Client: What surface of the target does this nanobody cover?

Consultant: It covers a helix and neighbouring strands of small nuclear ribonucleoprotein E from Agaricomycotina, a hydrophobic patch with an acidic edge. All structures and binding outcomes here come from computation, not from experiment.

Client: Here is the target sequence: MSGRKVMVQPINIIFSHLQKHNRVAIWLYDNNDFRIEAYIIGFDEFMNVVLDDAEEVYDCGAKPGKEVPPRRELGRILLKGDNITLIQPVTA

And the starting nanobody: QVQLQESGGGLVMTGGSLRLSCAVSGRTFSVSTMAWFRQAPGKEREFVSGMFLRRGRTYSADSVKDRFTISRDKTKNTVYLQMNSLKPEDTAVYYCAAISAERAFLTVGIELYDYWGQGTQVTVSS

Predicted complex (target, then binder):
């Protein structure tokens, strides 16, 4: 396969969020129904992450006039790195 | 079952250097992650630098990453913290900590670390 894309070192981004203790939004592979918002409190060499105060957030793609389910509190969870597509800081 | 002992602390002038050592004894194969923390008077214990022992990857707090380097000597079961360009705000008790091999995570919070040393004092004078 020519042109194989090398991922930017996302584990350094994970460490940055962990160290700054900023809340992040995490989007999951093969899941368009919700994202996870949490604090990252630990990680391993395979990008599995320990999340604290984790919530399932359902406002993704909300439409006018459609009811958005309330956030679901998850507490502390382990999220497998191979399920993560995107991590970004929570802007609001 | 795992014992950690820090050494190498002392008094040093601003701009100076110091190397801390953390000797690991007991069931040394049962730890996967090691880190240095520090605690200044009246402050919470804070992460300084950490290492995944298997591959040797390291991560350091932004406040020290260009001055402090974590390393290890596998033949002596010892982890080091080389501290250069020391500043008065680096004054603290420095602790070595480890996580058991079953939970090979690196974290900046103290609660996930299973093993702790007794600490070594570093004092940086003006």
């Amino acid at each position: 396969m020519s042109g194989r894309k090398v991922m930017v070192q996302p584990i350094n981004i994970i460490f940055s969020h962990l160290q700054k203790h900023n809340r992040v939004a995490i989007w999951l592979y093969d899941n368009n129904d919700f994202r996870i918002e949490a604090y990252i409190i630990g990680f391993d060499e395979f990008m599995n992450v320990v999340l604290d105060d984790a919530e399932e957030v359902y406002d993704c793609g909300a439409k006018p006039g459609k009811e958005v389910p309330p956030r679901r509190e998850l507490g502390r969870i382990l999220l497998k790195g191979d399920n993560i597509t995107l991590i970004q800081p929570v802007t609001a | 079952q795992v014992q950690l002992q820090e050494s190498g602390g002392g008094l040093v002038m601003t701009g100076g250097s110091l190397r801390l050592s953390c000797a690991v004894s007991g069931r040394t194969f049962s730890v996967s992650t090691m880190a240095w923390f520090r605690q200044a008077p009246g402050k919470e214990r804070e992460f300084v630098s950490g290492m995944f022992l298997r591959r040797g990857r390291t991560y350091s707090a932004d406040s020290v990453k260009d001055r402090f380097t974590i390393s290890r000597d596998k033949t002596k079961n010892t982890v080091y913290l080389q501290m250069n360009s020391l500043k008065p705000e680096d004054t603290a008790v420095y602790y070595c900590a480890a996580i058991s091999a079953e939970r090979a995570f690196l974290t900046v919070g103290i609660e996930l670390y299973d093993y702790w040393g007794q600490g070594t004092q570093v004092t940086v004078s003006s």

Numbering runs sequentially along each chain, with no antibody scheme. What about the binder edit p.Phe52Ile in CDR2, where Phe52 rests against target Phe43, Asp44 and Glu45?

Consultant: This candidate is predicted to destabilize the complex severely. Ile52 holds no steady contact, and binder Arg55 loses target Glu45. A shorter, branched side chain probably cannot span the surface the ring covers.

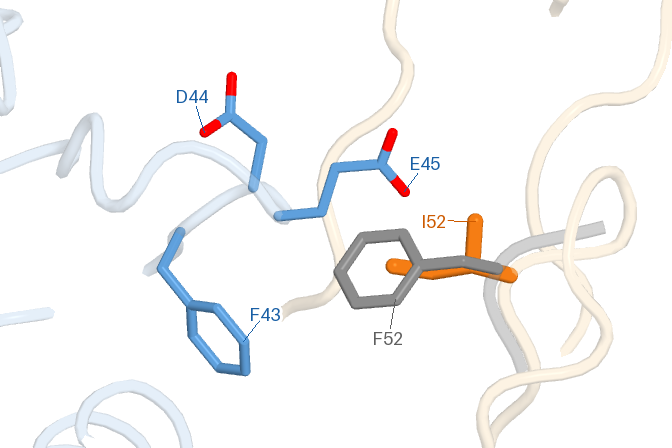
The p.Phe52Ile edit beside target Phe43, Asp44 and Glu45, with the old side chain gray, the new one orange and target residues blue. Each close-up shows one of several predicted models, with close polar atoms joined by dashes; the text goes by what most predictions agree on, which may be fewer bonds.

Client: And p.Arg54Phe? Binder Arg54 only grazes target Glu45.

Consultant: It ranks lower. Phe54 also just grazes Glu45, while binder Glu111 loses its salt bridge to target Arg76. Removing a positive charge near an acidic edge may cost something, but the local contacts don't explain the result.

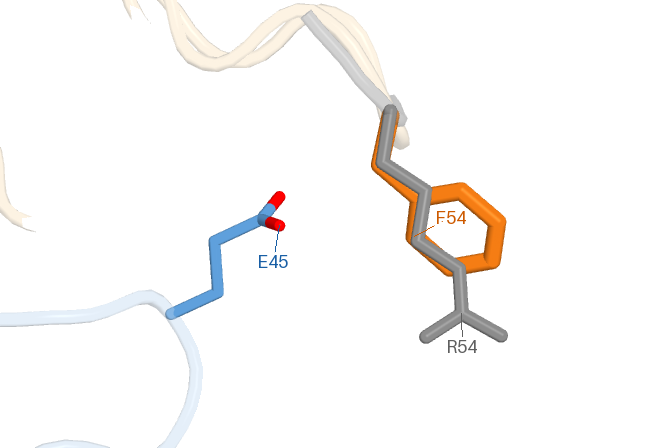
The p.Arg54Phe edit near target Glu45.

Client: Binder Arg55 leans on target Glu45. What does p.Arg55Tyr do?

Consultant: It is predicted to be neutral. Tyr55 leans on Glu45 too, suggesting that a positive charge is dispensable here.

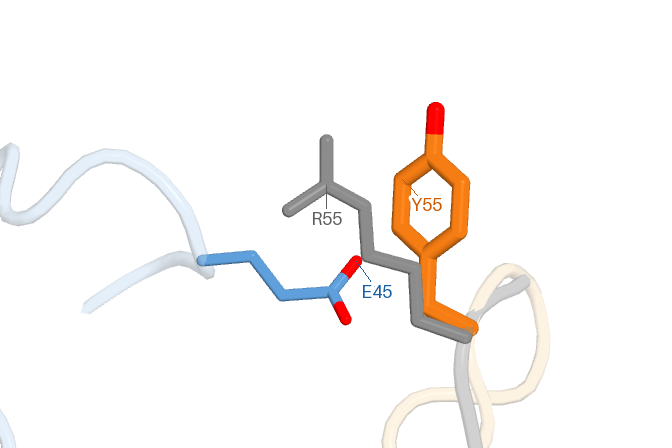
The p.Arg55Tyr edit beside target Glu45.

Client: What if that same arginine gets smaller, with p.Arg55Asn?

Consultant: The candidate ranks about level. Asn55 hardly reaches target Glu45, but binder Arg54 forms a salt bridge with it, perhaps compensating. The starting nanobody remains the best design so far.

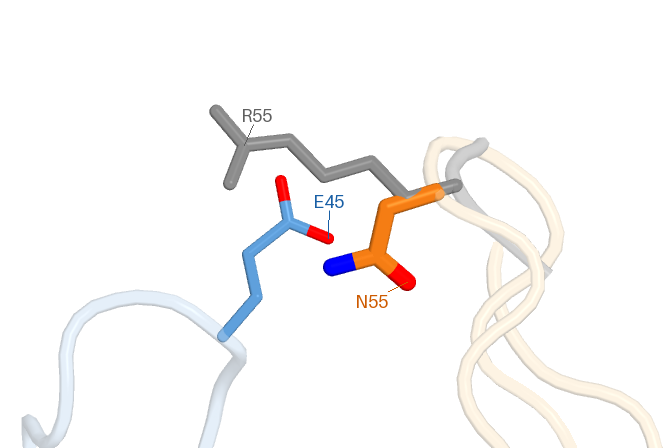
The p.Arg55Asn edit near target Glu45.

Client: In CDR3, Leu106 sits against target Phe15 and Phe43, and its backbone hydrogen-bonds to that of Phe43. How does p.Leu106Arg fare?

Consultant: It is predicted to be highly deleterious, and no reliable binding arrangement emerges. The likely problem is burying a charge where leucine fits against aromatic rings.

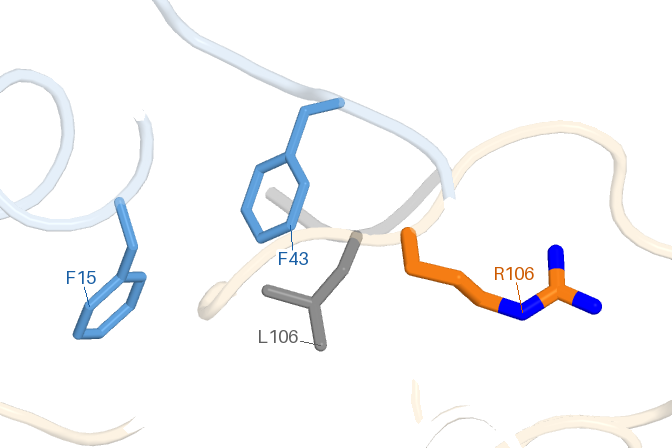
The p.Leu106Arg edit with target Phe15 and Phe43.

Client: Binder Thr107 hydrogen-bonds to the backbone of target Ile41. What about p.Thr107His?

Consultant: That ranks far lower, and the model cannot place the binder with confidence. A bulky ring may not fit where a small hydroxyl side chain approaches the strand.

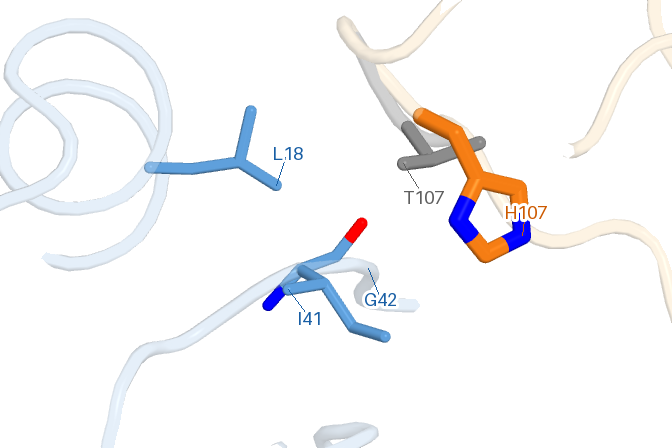
The p.Thr107His edit with target Leu18, Ile41 and Gly42.

Client: Suppose p.Phe52Leu, p.Tyr59Asn and p.Phe105Trp come together. On the target, Phe52 covers Phe43, Asp44 and Glu45; Tyr59 meets Phe15 and Phe43; and Phe105 touches Phe43, Asp44, Val50 and Leu78.

Consultant: The combination is predicted to be harmful. Leu52 and Asn59 both lose target Phe43, while Trp105 trades Asp44 and Leu78 for Ile41 and Gly42. Thinner packing around Phe43 is a plausible cause, though no single edit can be blamed.

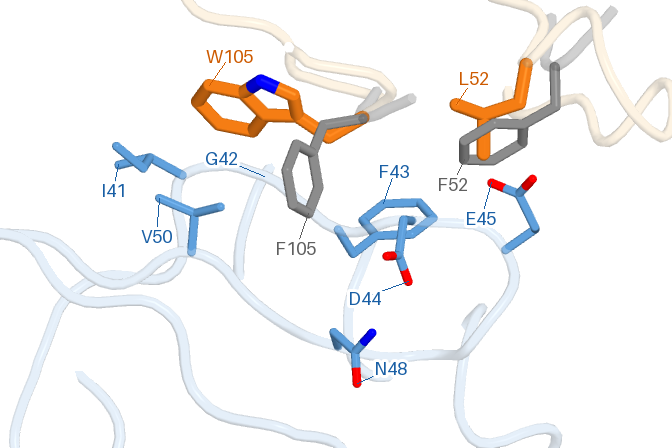
The p.Phe105Trp and p.Phe52Leu edits along target Ile41 to Glu45, with Asn48 and Val50.

Client: Binder Arg57 brushes target Gln9, Ile11, Asn12 and Glu45. What happens with p.Arg57Ser?

Consultant: It is predicted to stabilize the complex and becomes the best design so far. Ser57 hydrogen-bonds to Glu45, so a short, well-placed donor seems to suit this spot better than a long, loosely engaged chain.

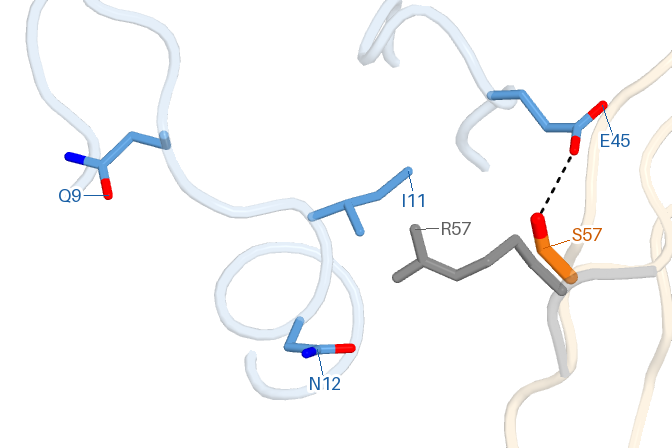
The p.Arg57Ser edit among target Gln9, Ile11, Asn12 and Glu45.

Client: On that design, consider p.Ser32Ala, p.Met34Val and p.Arg55Asp. The first two residues, in CDR1, have no steady target contact; Arg55 now touches target Glu45 and Phe46.

Consultant: This candidate ranks far lower, with no dependable pose. Asp55 could repel Glu45, and Val34 could disturb the nanobody's core, but their effects aren't separated.

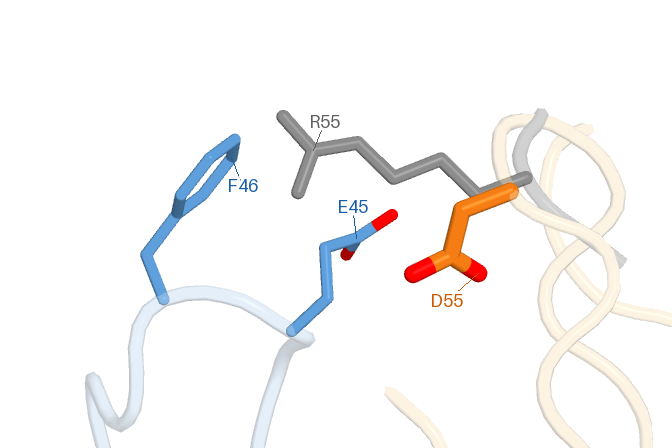
The p.Arg55Asp edit with target Glu45 and Phe46.

Client: What about p.Phe52Met, p.Ser57Arg and p.Thr107Ser? Phe52 covers target Phe43 to Glu45, Ser57 bonds to Glu45, and Thr107 to the Ile41 backbone.

Consultant: Together they are predicted to be deleterious. Met52 and Ser107 preserve those contacts, but Arg57 has no lasting partner. Undoing the helpful serine edit probably contributes, though the others may too.

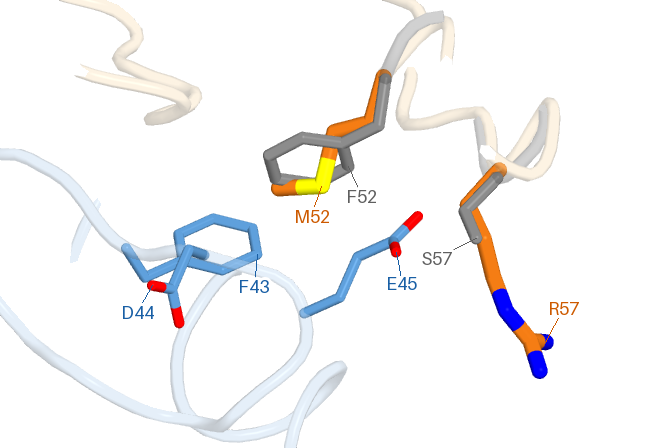
The p.Phe52Met and p.Ser57Arg edits beside target Phe43, Asp44 and Glu45.

Client: How about p.Phe29Asp, p.Val108Thr and p.Gly109Arg? Only Val108 has a steady contact, with target Leu18.

Consultant: The set is predicted to be beneficial, and all three edits join Ser57 in the best design so far. Thr108 keeps Leu18 and adds target Gln19. Arg109 lies against target Ile41 and forms a salt bridge with target Asp52, although it sits near the like-charged Arg76. Asp29 stays off the interface, and binder Phe105 loses target Leu78. The salt bridge may drive the gain, but it isn't isolated.

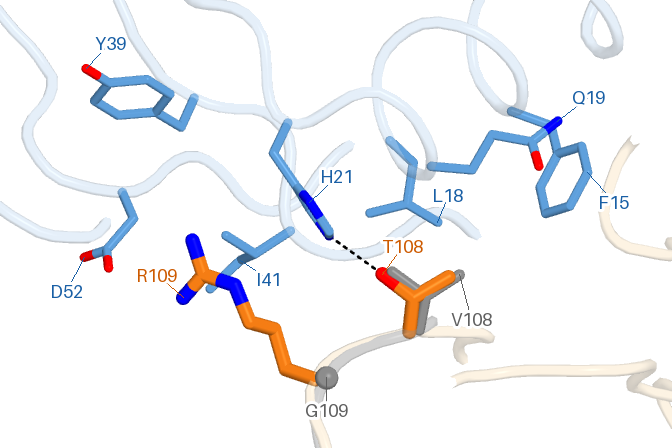
The p.Val108Thr and p.Gly109Arg edits near target Leu18, Gln19, Ile41 and Asp52.

Client: Take p.Phe52Gln, p.Ala104Arg and p.Arg109Tyr. Phe52 has its usual contacts, Ala104 skims target Asp44, and Arg109 engages target Ile41 and Asp52.

Consultant: They are predicted to destabilize the complex. Gln52 hydrogen-bonds to the backbone of target Phe43, and Arg104 only skims Phe43 and Asp44. Tyr109 contacts target Leu18, His21 and Ile41, hydrogen-bonding to His21. These gains apparently fail to repay the lost ring packing and salt bridge.

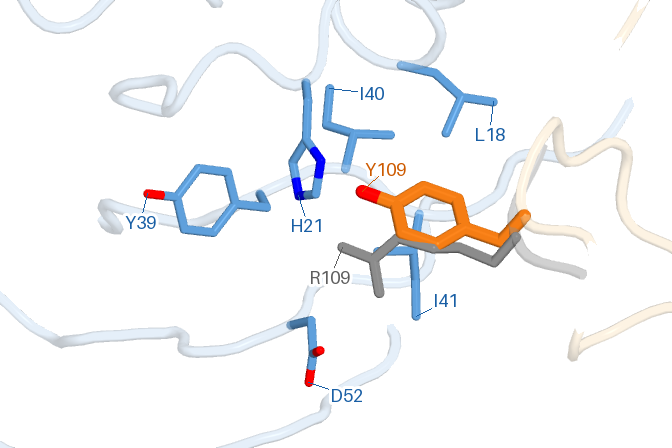
The p.Arg109Tyr edit among target Leu18, His21, Ile41 and Asp52.

Client: What does p.Ser32Ala do alone, given that binder Ser32 has no steady contact?

Consultant: It is predicted to be harmless, and isn't carried forward. Ala32 doesn't engage the target either. This points to p.Met34Val or p.Arg55Asp as the likelier trouble in the earlier combination.

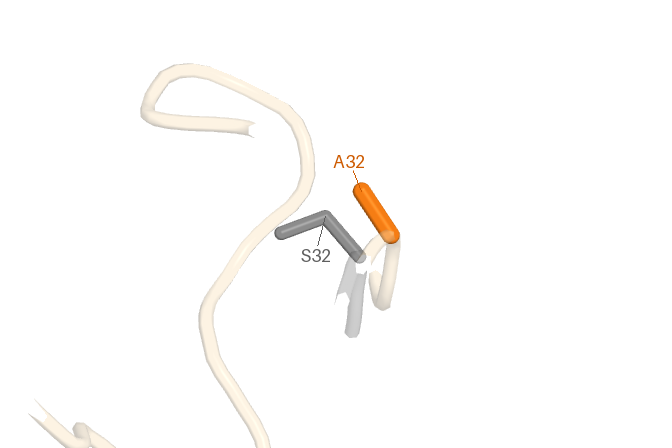
The p.Ser32Ala edit, with no target residue close enough to draw.

Client: Binder Phe105 now rests on target Phe43 and Val50. What about p.Phe105Leu?

Consultant: It ranks about the same, so Phe105 stays. Leu105 retains those contacts and adds target Gly42, suggesting that a nonpolar side chain can serve without being aromatic.

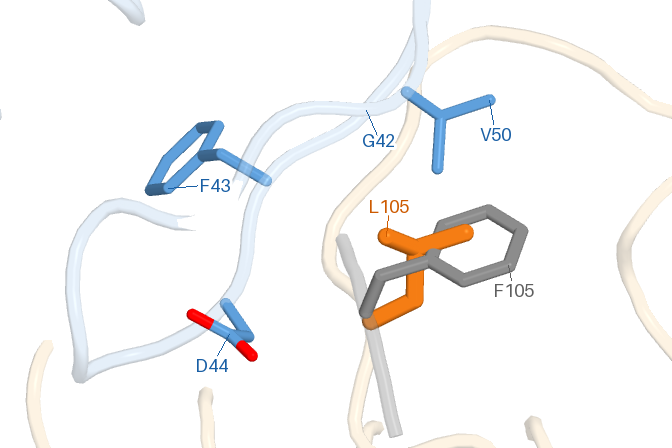
The p.Phe105Leu edit with target Gly42, Phe43, Asp44 and Val50.

Client: And p.Phe105Tyr, starting from the same contacts?

Consultant: That is predicted to be very harmful. The binder adopts a different pose, with Tyr105 against target Ile36, Leu74 and Ile77 and hydrogen-bonded to Glu56. The original hydrophobic site probably accommodates the added hydroxyl poorly.

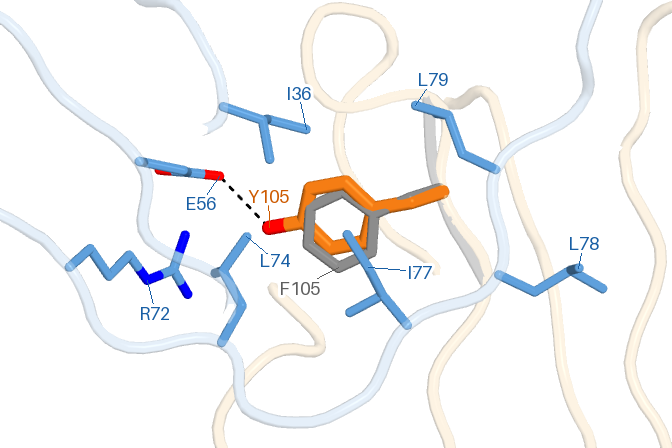
The p.Phe105Tyr edit, with the old binder laid onto the new pose, near target Ile36, Glu56, Leu74 and Ile77.

Client: Binder Thr33, in CDR1, makes no steady target contact. How does p.Thr33Val fare?

Consultant: It is predicted to be helpful and is kept. Val33 makes no steady contact either, so the interface offers no direct explanation; an effect on loop shape is only a guess.

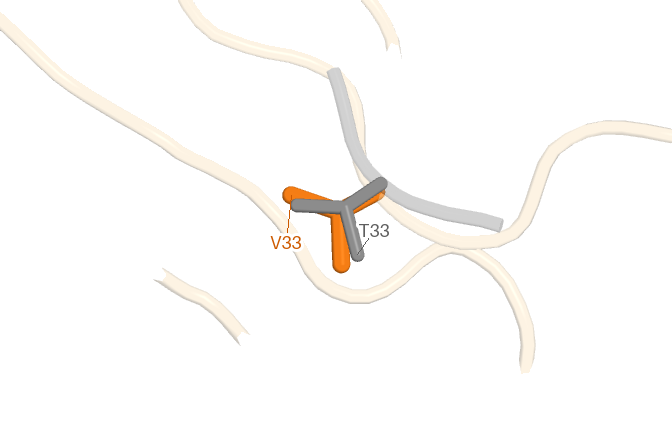
The p.Thr33Val edit, with no target residue near enough to show.

Client: Which design is best overall?

Consultant: The one carrying p.Phe29Asp, p.Thr33Val, p.Arg57Ser, p.Val108Thr and p.Gly109Arg. It ranks far higher than the start, and its interface is predicted with confidence.

Its sequence is: QVQLQESGGGLVMTGGSLRLSCAVSGRTDSVSVMAWFRQAPGKEREFVSGMFLRRGSTYSADSVKDRFTISRDKTKNTVYLQMNSLKPEDTAVYYCAAISAERAFLTTRIELYDYWGQGTQVTVSS

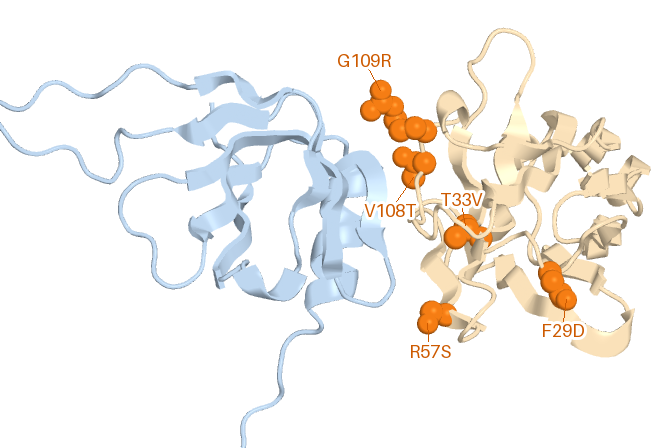
The whole final complex, with the target pale blue, the binder pale orange and side chains that differ from the start as orange spheres.

Client: So what does this target want from a binder?

Consultant: The predictions favor hydrophobic cover over target Phe15, Phe43 and Val50. That means phenylalanine at binder position 52, leucine at 106, and phenylalanine or leucine at 105, supported by binder Phe47 and Tyr59. Binder Leu106 and Thr107 also hydrogen-bond to the target strand's backbone, and 107 seems to need a small side chain.

Around that core, they favor polar partners: binder Ser57 for target Glu45 and, less certainly, binder Arg109 for target Asp52. Binder Thr108 rests on target Leu18, and binder Asp62 bonds to target Gln19 throughout the comparison of start and finish. Away from the interface, valine is preferred at 33, while position 55 tolerates tyrosine or asparagine.

The predictions argue against isoleucine at binder position 52, phenylalanine at 54, tyrosine at 105, arginine at 106 and histidine at 107. An acid at 55, beside target Glu45, is also suspect, though it appears only alongside other edits.